# Mutating a minibinder against a SnoaL-like domain-containing protein

The target is a SnoaL-like domain-containing protein from Mycobacteriaceae.

Target sequence: MERRKFIVGAAMAASVPLAVACSRTQNNASEFQALPVSDERVQNFMKYYNEFWTDPAKAVQQYTASDLVYTSTSGQDFDQAGLTGRLNDWAQGFTRVKSEPVWAAALDKGEILIILRDTSVHSGEFRGNAATNRELVDDSIFTVAYDSQNKITRYSQYADYGGISDTVGAENLSQLHGMA

Starting minibinder: MKKLYERLAKFFLEHLDEIEELGEAYREKNPGAGYFSLRELAISLIVSLMSGNIKDEDGIEKRIEKVPNLDEEFKERARKLYRKALEIKKEEE

Predicted structure:
């Protein structure tokens, strides 16, 4: 494995493998083209994203491929089970106010990029941090790939965990990323 | 606002390899470090410009202080990435 990509959760054995710079599904920014946020691929991701707040396991199973690789902001890879566990943490810890795609682009090889603004309230315990009832404005960059059956087969998230830390008052940053 | 997002997304993707290399170099020097490293700091600083979560230089230094065992060379590399991205934001304002 090229680098520090590995699957966490049920598949911890993927703690594996990286240097050089790598298996290159990463897209070159100079080649991407803006998409309207109404694009079908953007809207399909938003259906998944909105539904996981209600039932993470069901949303993951319904919208993602069985061989899903989710790459978190920490650079770690998770399969469906690992992703479900992470989404359960979020759904327990936060009450969603609004999730809005604010910009999107087509990337190489049929992938898309979405900038998503997510507004929520820290209303429950989140990864060891008691509820503060503060509002979180959490923009993320997502990159998303689909398989031939229109299931999400891979997606990566790049979020401002410094801002998340400020909102929840976190002292343990590994725990905040879900790696206590 | 749409132009800002486009330019910041392009900047982010153009520098993603550098961001990954920063994280790798940090972890090599700090093998016991947790998952909030120089990679995550750089991501946090760039993405904060989209949301407006960081208002001033004190906010940047607060983010930097969250990364354990970060020497001044690595701090300055993170600041340099942020300042480049901030210049994009200033041009679009």
């Amino acid at each position: 494995m090229e680098r520090r990509k590995f699957i966490v959760g049920a598949a911890m054995a993927a703690s594996v493998p990286l240097a050089v710079a790598c298996s290159r599904t990463q897209n070159n920014a100079s080649e991407f083209q803006a998409l309207p946020v109404s694009d079908e691929r953007v809207q399909n991701f938003m259906k998944y994203y909105n539904e996981f707040w209600t039932d993470p396991a069901k949303a993951v199973q319904q919208y993602t491929a069985s061989d899903l690789v989710y790459t978190s902001t920490s650079g770690q890879d998770f399969d469906q089970a690992g992703l479900t566990g992470r989404l359960n943490d979020w759904a327990q810890g936060f009450t969603r106010v609004k999730s809005e795609p604010v910009w999107a682009a087509a990337l190489d090889k049929g992938e898309i990029l979405i900038i998503l603004r997510d507004t929520s309230v820290h209303s429950g315990e989140f990864r060891g941090n008691a509820a503060t009832n503060r509002e979180l404005v959490d923009d993320s960059i997502f990159t998303v790939a689909y398989d031939s059956q229109n299931k999400i087969t891979r997606y990566s998230q790049y979020a401002d965990y410094g801002g998340i830390s400020d909102t929840v008052g976190a002292e343990n940053l590994s725990q905040l990323h879900g790696m206590a | 606002m749409k132009k800002l997002y486009e330019r910041l997304a392009k900047f982010f993707l153009e520098h993603l390899d550098e961001i990954e290399e920063l994280g790798e170099a940090y972890r090599e020097k700090n093998p016991g470090a947790g998952y909030f490293s120089l990679r995550e700091l750089a991501i946090s600083l760039i993405v904060s410009l989209m949301s407006g979560n960081i208002k001033d230089e004190d906010g940047i230094e607060k983010r930097i202080e969250k990364v354990p065992n970060l020497d001044e060379e690595f701090k300055e590399r993170a600041r340099k990435l942020y300042r480049k991205a901030l210049e994009i934001k200033k041009e679009e304002e």

All structures and binding outcomes here are predictions from a model, and none has been measured in an experiment.

## Round 1: Ser51→Val/Lys66→Asp

In the binder's second helix, Ser51 makes a backbone hydrogen bond with the target's Asp139. Lys66, in the third helix, hydrogen-bonds to the target's Ser165 and forms a salt bridge with Asp166.

The variant ranks far lower than the starting design. Val51 still touches Asp139, but without the hydrogen bond, and Asp66 loses both of lysine's bonds. Placing a negative charge near the target's Asp166 is a likely liability, though either mutation could contribute.

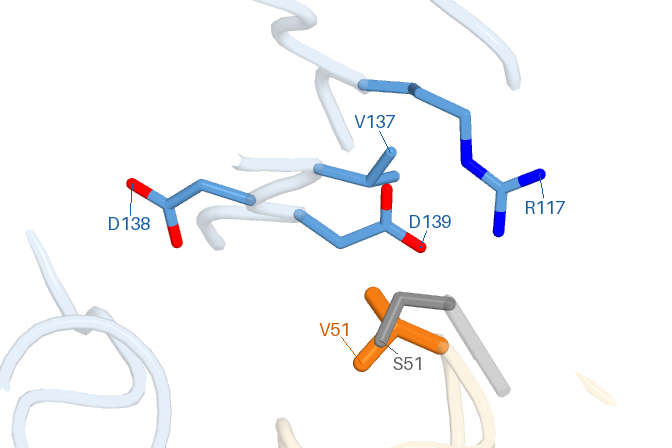
Ser51→Val beside the target's Val137, Asp138 and Asp139, with the old side chain gray, the new one orange and target residues blue. The close-ups each come from a single predicted structure, whose polar contacts are dashed; some don't hold up in repeat predictions, and the text doesn't count them.

## Round 2: Tyr5→Ile/Phe12→Tyr

Both positions lie in the first helix. Tyr5 rests on the target's Val102, Trp103 and Ile115 and hydrogen-bonds to Arg117, while Phe12 meets the target's Ile141 and Tyr158.

This pair ranks much lower. Ile5 no longer reaches Trp103 or Arg117, Tyr12 loses Tyr158, and the binder shifts on the target. Giving up two contacts between aromatic rings probably loosens this helix.

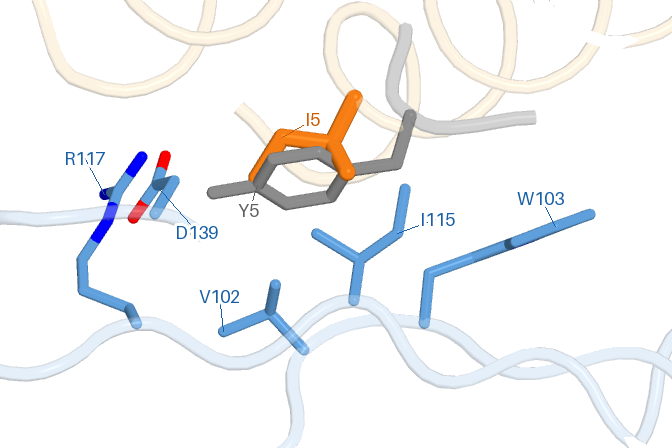
Tyr5→Ile with the target's Val102, Trp103, Ile115 and Arg117.

## Round 3: Arg39→Trp/Lys62→Phe

Arg39, in the second helix, hydrogen-bonds to the backbone of the target's Thr73. Lys62, in the third, has no lasting target contact.

The result ranks well below the starting design. Trp39 spreads over the target's Thr73, Ser74, Gly75 and Tyr158 but lacks the hydrogen bond, and Phe62 only grazes Asp166. The binder's Tyr35 also loses Ser74 and Gln76. Extra surface contact may be a poor substitute for arginine's polar bond.

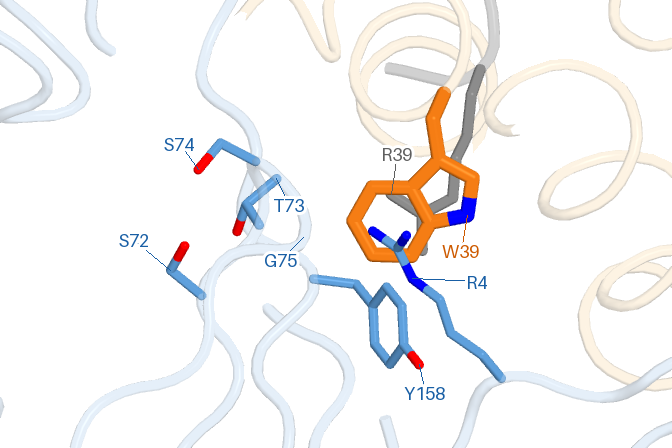
Arg39→Trp near the target's Thr73, Ser74, Gly75 and Tyr158.

## Round 4: Val47→Leu/Arg63→Gln

Val47, in the second helix, lies against the target's Asp139 and Asp160. Arg63, in the third, forms salt bridges with the target's Asp160 and Asp166 and touches Gly162.

The pair ranks higher, and both mutations are carried into the working design. Leu47 keeps Asp160 and trades Asp139 for Ile141 and Ala159, while Gln63 keeps Gly162 and hydrogen-bonds to Asp166. Leucine's longer reach to nonpolar neighbours plausibly outweighs the lost salt bridges, but neither mutation is tested alone.

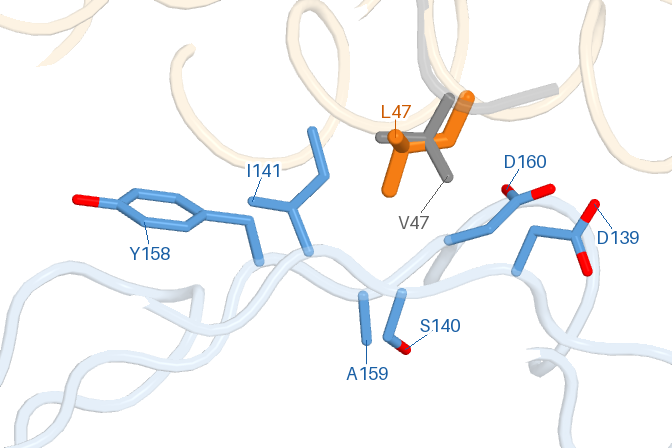
Val47→Leu among the target's Asp139, Ile141, Ala159 and Asp160.

## Round 5: Ala9→Val/Ala33→His

Ala9, in the first helix, sits against the target's Trp103 and Leu113. The loop residue Ala33 just brushes the target's Ser174.

Against the working design, this variant ranks far lower. Val9 adds a contact with Ile115, and His33 finds no steady partner. Elsewhere, the binder's Ser51 and Asn53 lose hydrogen bonds to the target. Valine may be too bulky here, and its branching close to the backbone suits a helix less well than alanine does.

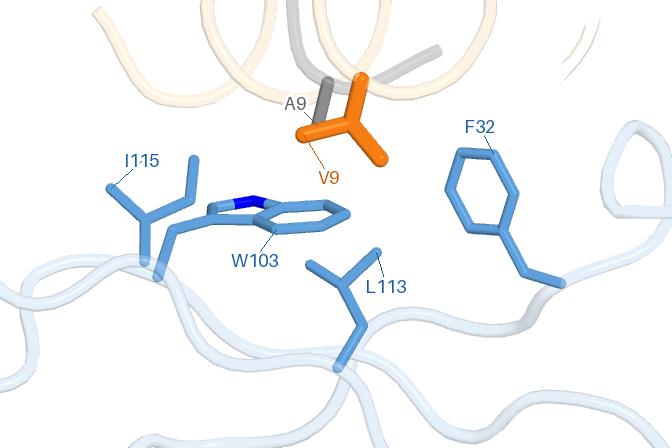
Ala9→Val facing the target's Phe32, Trp103, Leu113 and Ile115.

## Round 6: Glu14→Tyr/Glu40→Tyr

Glu14, in the first helix, now has no steady target contact. Glu40, in the second, touches the target's Thr73 and Ser74 and hydrogen-bonds to His177.

With two tyrosines, the design ranks much lower. Tyr14 hardly reaches the target's Ala29. Tyr40 adds contacts with Tyr161 and Leu173 but drops the His177 hydrogen bond, and the binder's Ser44 loses the target's Asp160. The histidine may be better served by a carboxylate than by a large ring.

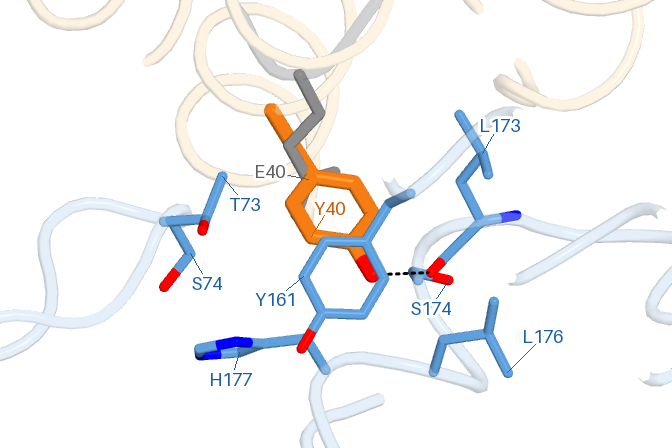
Glu40→Tyr with the target's Thr73, Ser74, Tyr161, Leu173 and His177.

## Round 7: Gly34→Asp/Met50→Leu/Tyr82→Ile

Gly34, in a loop, grazes the target's Ser174. Met50, in the second helix, touches the target's Ile115 and Asp139 and makes a backbone hydrogen bond with Arg117. Tyr82, in the fourth helix, has no regular target contact.

The variant ranks about level with the working design, which stays as it is. Leu50 reproduces methionine's contacts, as might be expected of a similarly sized nonpolar residue, and the other two positions remain peripheral. The binder's Ser44 exchanges its hydrogen bond to Asp160 for one to the backbone of Tyr161, so the Asp160 bond seems replaceable.

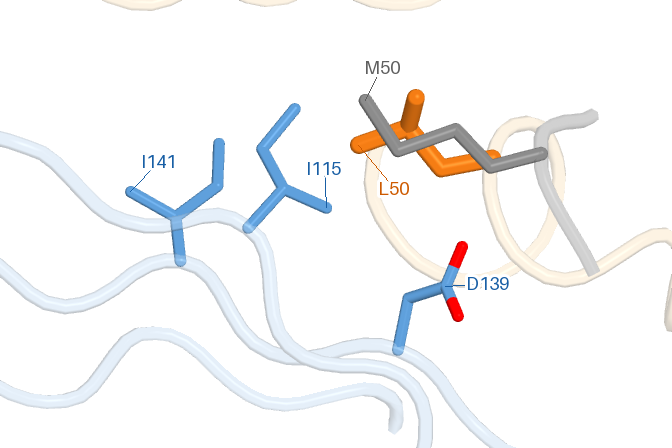
Met50→Leu beside the target's Ile115, Asp139 and Ile141.

## Round 8: Glu6→Tyr/Gly34→Leu/Val67→Tyr

Glu6, in the first helix, leans on the target's Trp103. The loop residues Gly34 and Val67 lightly touch the target's Ser174 and Leu173, respectively.

Together these rank far lower. Tyr6 adds Phe32, Tyr67 settles against Leu173, and Leu34 makes no steady contact. The binder shifts, and its Asn53, Gln63 and Lys66 each lose a hydrogen bond to the target. The added bulk may push it away from these polar partners.

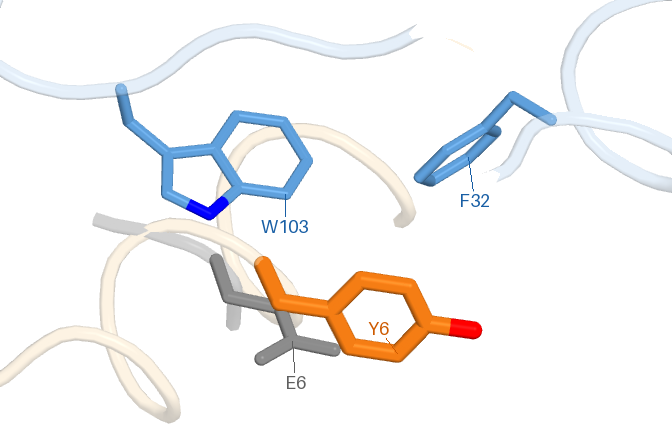
Glu6→Tyr next to the target's Phe32 and Trp103.

## Round 9: Leu16→Ala/Ser48→Tyr/Met50→Ala

Leu16, in the first helix, contacts the target's Tyr158. In the second helix, Ser48 skims the target's Asp160, and Met50 meets Ile115, Asp139 and Arg117.

The variant ranks far lower, and the model cannot place it on the target with confidence, so its contacts are unknown. Two alanines remove nonpolar surface, while tyrosine may crowd the space near Asp160. Any of the three could be responsible.

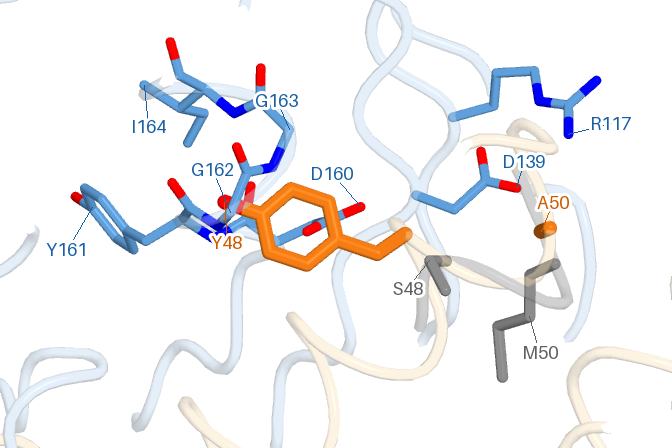
Met50→Ala and Ser48→Tyr, laid onto the working design's pose, near the target's Arg117, Asp139 and Asp160 to Ile164.

## Round 10: Glu20→Ser/Arg39→Met

Glu20, in the first helix, makes only slight contact with the target's Val20. Arg39 bonds to the backbone of the target's Thr73 and now also lies against Ser74 and Gly75.

This design ranks much lower. Ser20 has no steady partner, and Met39 merely brushes Ser74. Methionine is long and flexible like arginine but has no side-chain hydrogen-bond donor, which again suggests that the bond to Thr73 matters.

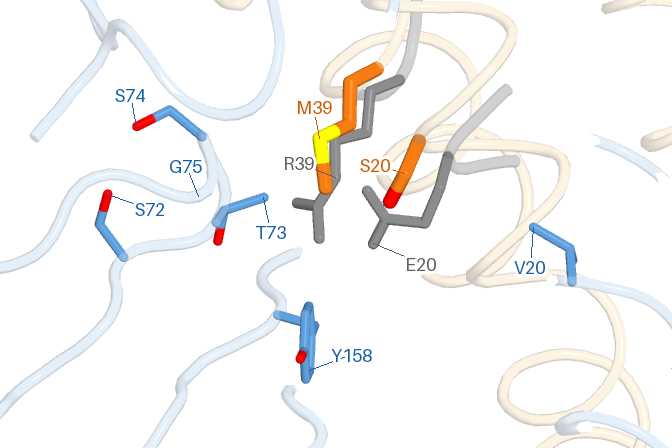
Arg39→Met and Glu20→Ser with the target's Val20, Thr73, Ser74 and Gly75.

## Round 11: Glu40→Leu/Ile43→Phe

In the second helix, Glu40 holds its hydrogen bond to the target's His177, and Ile43 spans the target's Thr73 and Tyr158.

The pair ranks far below the working design. Leu40 touches Thr73, Tyr161 and His177 but cannot form the hydrogen bond, and Phe43 retains only Tyr158. Both replacements of Glu40 lose the same bond, pointing to a need for a polar acceptor, although the ring at 43 may share the blame.

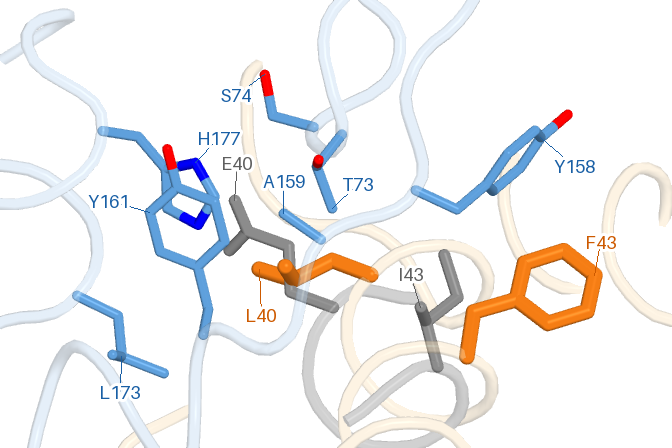
Glu40→Leu and Ile43→Phe near the target's Thr73, Tyr158, Tyr161 and His177.

## Round 12: Tyr35→Asp/Phe36→Asn/Leu47→Ala

In the loop before the second helix, Tyr35 touches the target's Met179, and Phe36 covers its Ser74 and Gly75. Leu47 contacts the target's Ile141, Ala159 and Asp160.

The variant ranks lower. Asp35 gains a hydrogen bond to the target's His177, but Asn36 makes only glancing contacts and Ala47 keeps just Asp160. Lost nonpolar packing at 36, 47 or both is the likeliest cost.

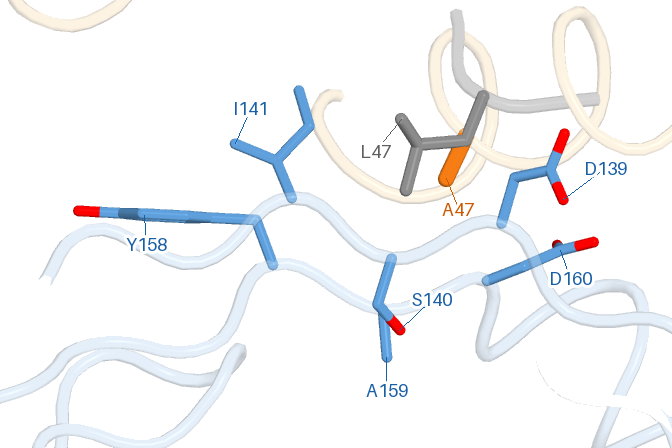
Leu47→Ala with the target's Ile141, Ala159 and Asp160.

## Round 13: Tyr5→Trp/Leu13→Val/Asp17→Glu

Along the first helix, Tyr5 rests on the target's Val102, Trp103 and Ile115, and Leu13 on its Phe32 and Leu113. Asp17 forms a salt bridge with the target's Arg24.

These mutations rank much lower. Trp5 keeps the same partners, but Val13 falls short of Leu113, and Glu17 gives up the salt bridge for a faint contact with the target's Lys5. The contacts implicate positions 13 and 17 more than 5, and show that preserving a charge need not preserve its pairing.

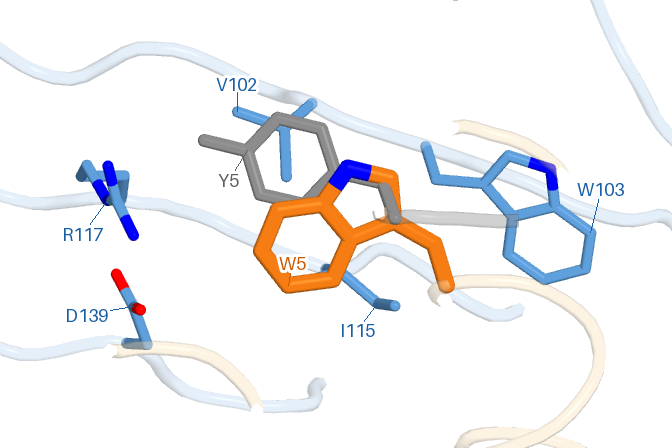
Tyr5→Trp against the target's Val102, Trp103 and Ile115.

## Round 14: Lys10→His/Leu16→Glu

Lys10 lies against the target's Phe32, and Leu16, further along the first helix, against its Tyr158.

The outcome is a far lower rank. His10 keeps Phe32, whereas Glu16 scarcely touches Tyr158, and the binder's Arg39, Ile43 and Ser44 each lose a contact. A charged side chain is probably a poor replacement for leucine against this aromatic ring.

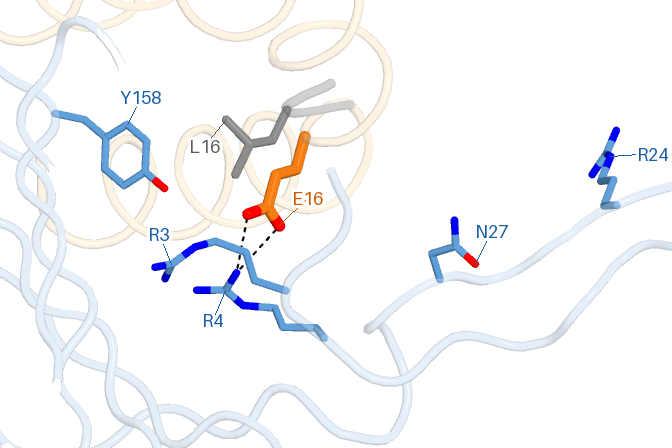
Leu16→Glu with the target's Arg3, Arg4, Arg24 and Tyr158.

## Round 15: Leu13→Asn/Phe36→Trp

Leu13 fits against the target's Phe32 and Leu113, while the loop residue Phe36 covers the target's Ser74 and Gly75.

This variant ranks far lower, with no reliable binding arrangement from which to read contacts. Asparagine would bring a polar amide to a hydrophobic patch, consistent with the earlier hint that position 13 needs leucine's nonpolar reach. Tryptophan could also be too large at 36.

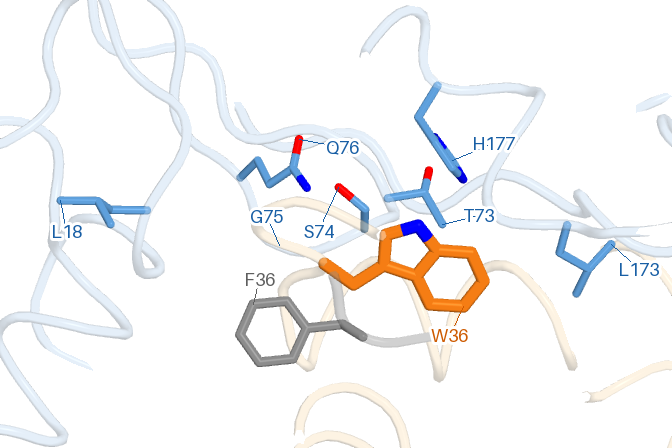
Phe36→Trp, laid onto the working design's pose, near the target's Ser74, Gly75, Gln76 and His177.

## Round 16: Arg39→Val/Leu47→Met

In the second helix, Arg39 bonds to the backbone of the target's Thr73, and Leu47 meets the target's Ile141, Ala159 and Asp160.

The design ranks much lower. Met47 keeps leucine's partners and adds Asp139, Ser140 and Tyr158, but Val39 touches only Ser74. Tryptophan, methionine and valine at 39 all lose the Thr73 bond in variants that fall sharply, making this the stronger suspect. Methionine's own effect at 47 remains unresolved.

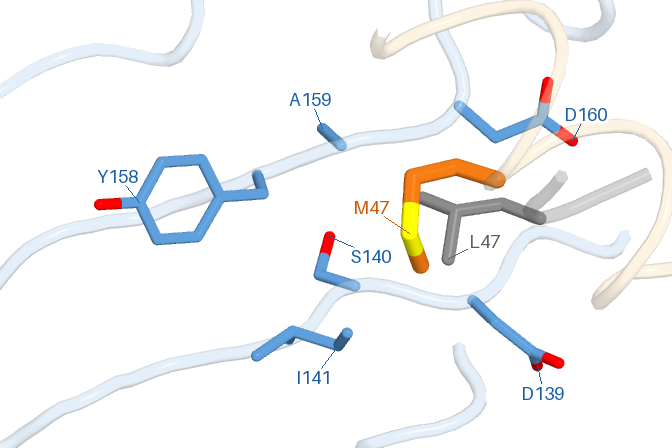
Leu47→Met among the target's Asp139 to Ile141 and Tyr158 to Asp160.

## Round 17: Tyr35→Asp/Asn53→Arg/Pro68→Glu

All three positions lie in loops. Tyr35 touches the target's Met179, Asn53 hydrogen-bonds to the target's Asp160 and the backbone of Val137, and Pro68 grazes its Asn172.

The variant ranks higher, and all three mutations join the working design. Arg53 forms salt bridges with Asp160 and Asp166 and touches Gly163. Glu68 hydrogen-bonds to Asn172, while Asp35 only brushes His177. The binder's Ser37 also gains a bond to the backbone of the target's Ser174. Arginine plausibly helps by restoring the positive partner that the two aspartates lost in round 4, though its share is not isolated.

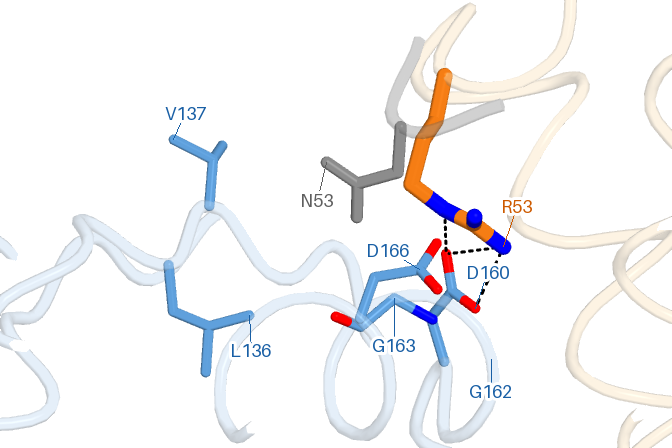
Asn53→Arg with the target's Val137, Asp160, Gly163 and Asp166.

## The final design

The best design comes from round 17 and carries Tyr35→Asp/Val47→Leu/Asn53→Arg/Arg63→Gln/Pro68→Glu. It ranks higher than the start, and its interface is predicted with confidence.

Final sequence: MKKLYERLAKFFLEHLDEIEELGEAYREKNPGAGDFSLRELAISLILSLMSGRIKDEDGIEKQIEKVENLDEEFKERARKLYRKALEIKKEEE

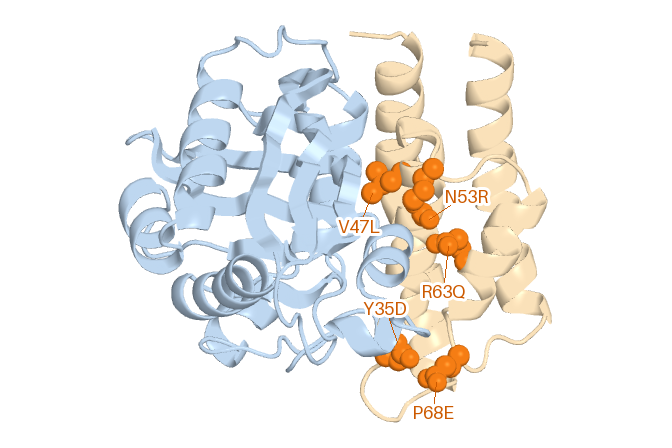
The final complex, with the target pale blue, the binder pale orange and side chains that differ from the start as orange spheres.

## What this target wants from a binder

Since mutations always come in groups, preferences at single positions are inferences. On the binder's first helix, the predictions favor aromatic residues at 5 and 12, a small alanine at 9, and leucines at 13 and 16. These cover the target's hydrophobic Phe32, Val102, Trp103, Leu113, Ile115, Ile141 and Tyr158. The nonpolar face continues through the binder's Phe36, Ile43, Leu47 and Met50, with leucine apparently acceptable at 50.

Around that face, the predictions favor specific polar pairs. The binder's Arg39 meets the backbone of the target's Thr73, Glu40 meets His177, and Glu68 meets Asn172. The target's acidic Asp160 and Asp166 suit positive charges and hydrogen-bond donors, supplied by the binder's Ser44, Arg53, Gln63 and Lys66.

The predictions disfavor an acidic residue at binder position 66, smaller or polar replacements on the nonpolar face, and trading the hydrogen bonds at 39 and 40 for hydrophobic contact. Added bulk also deserves caution, since larger side chains often touch more of the target in designs that rank lower.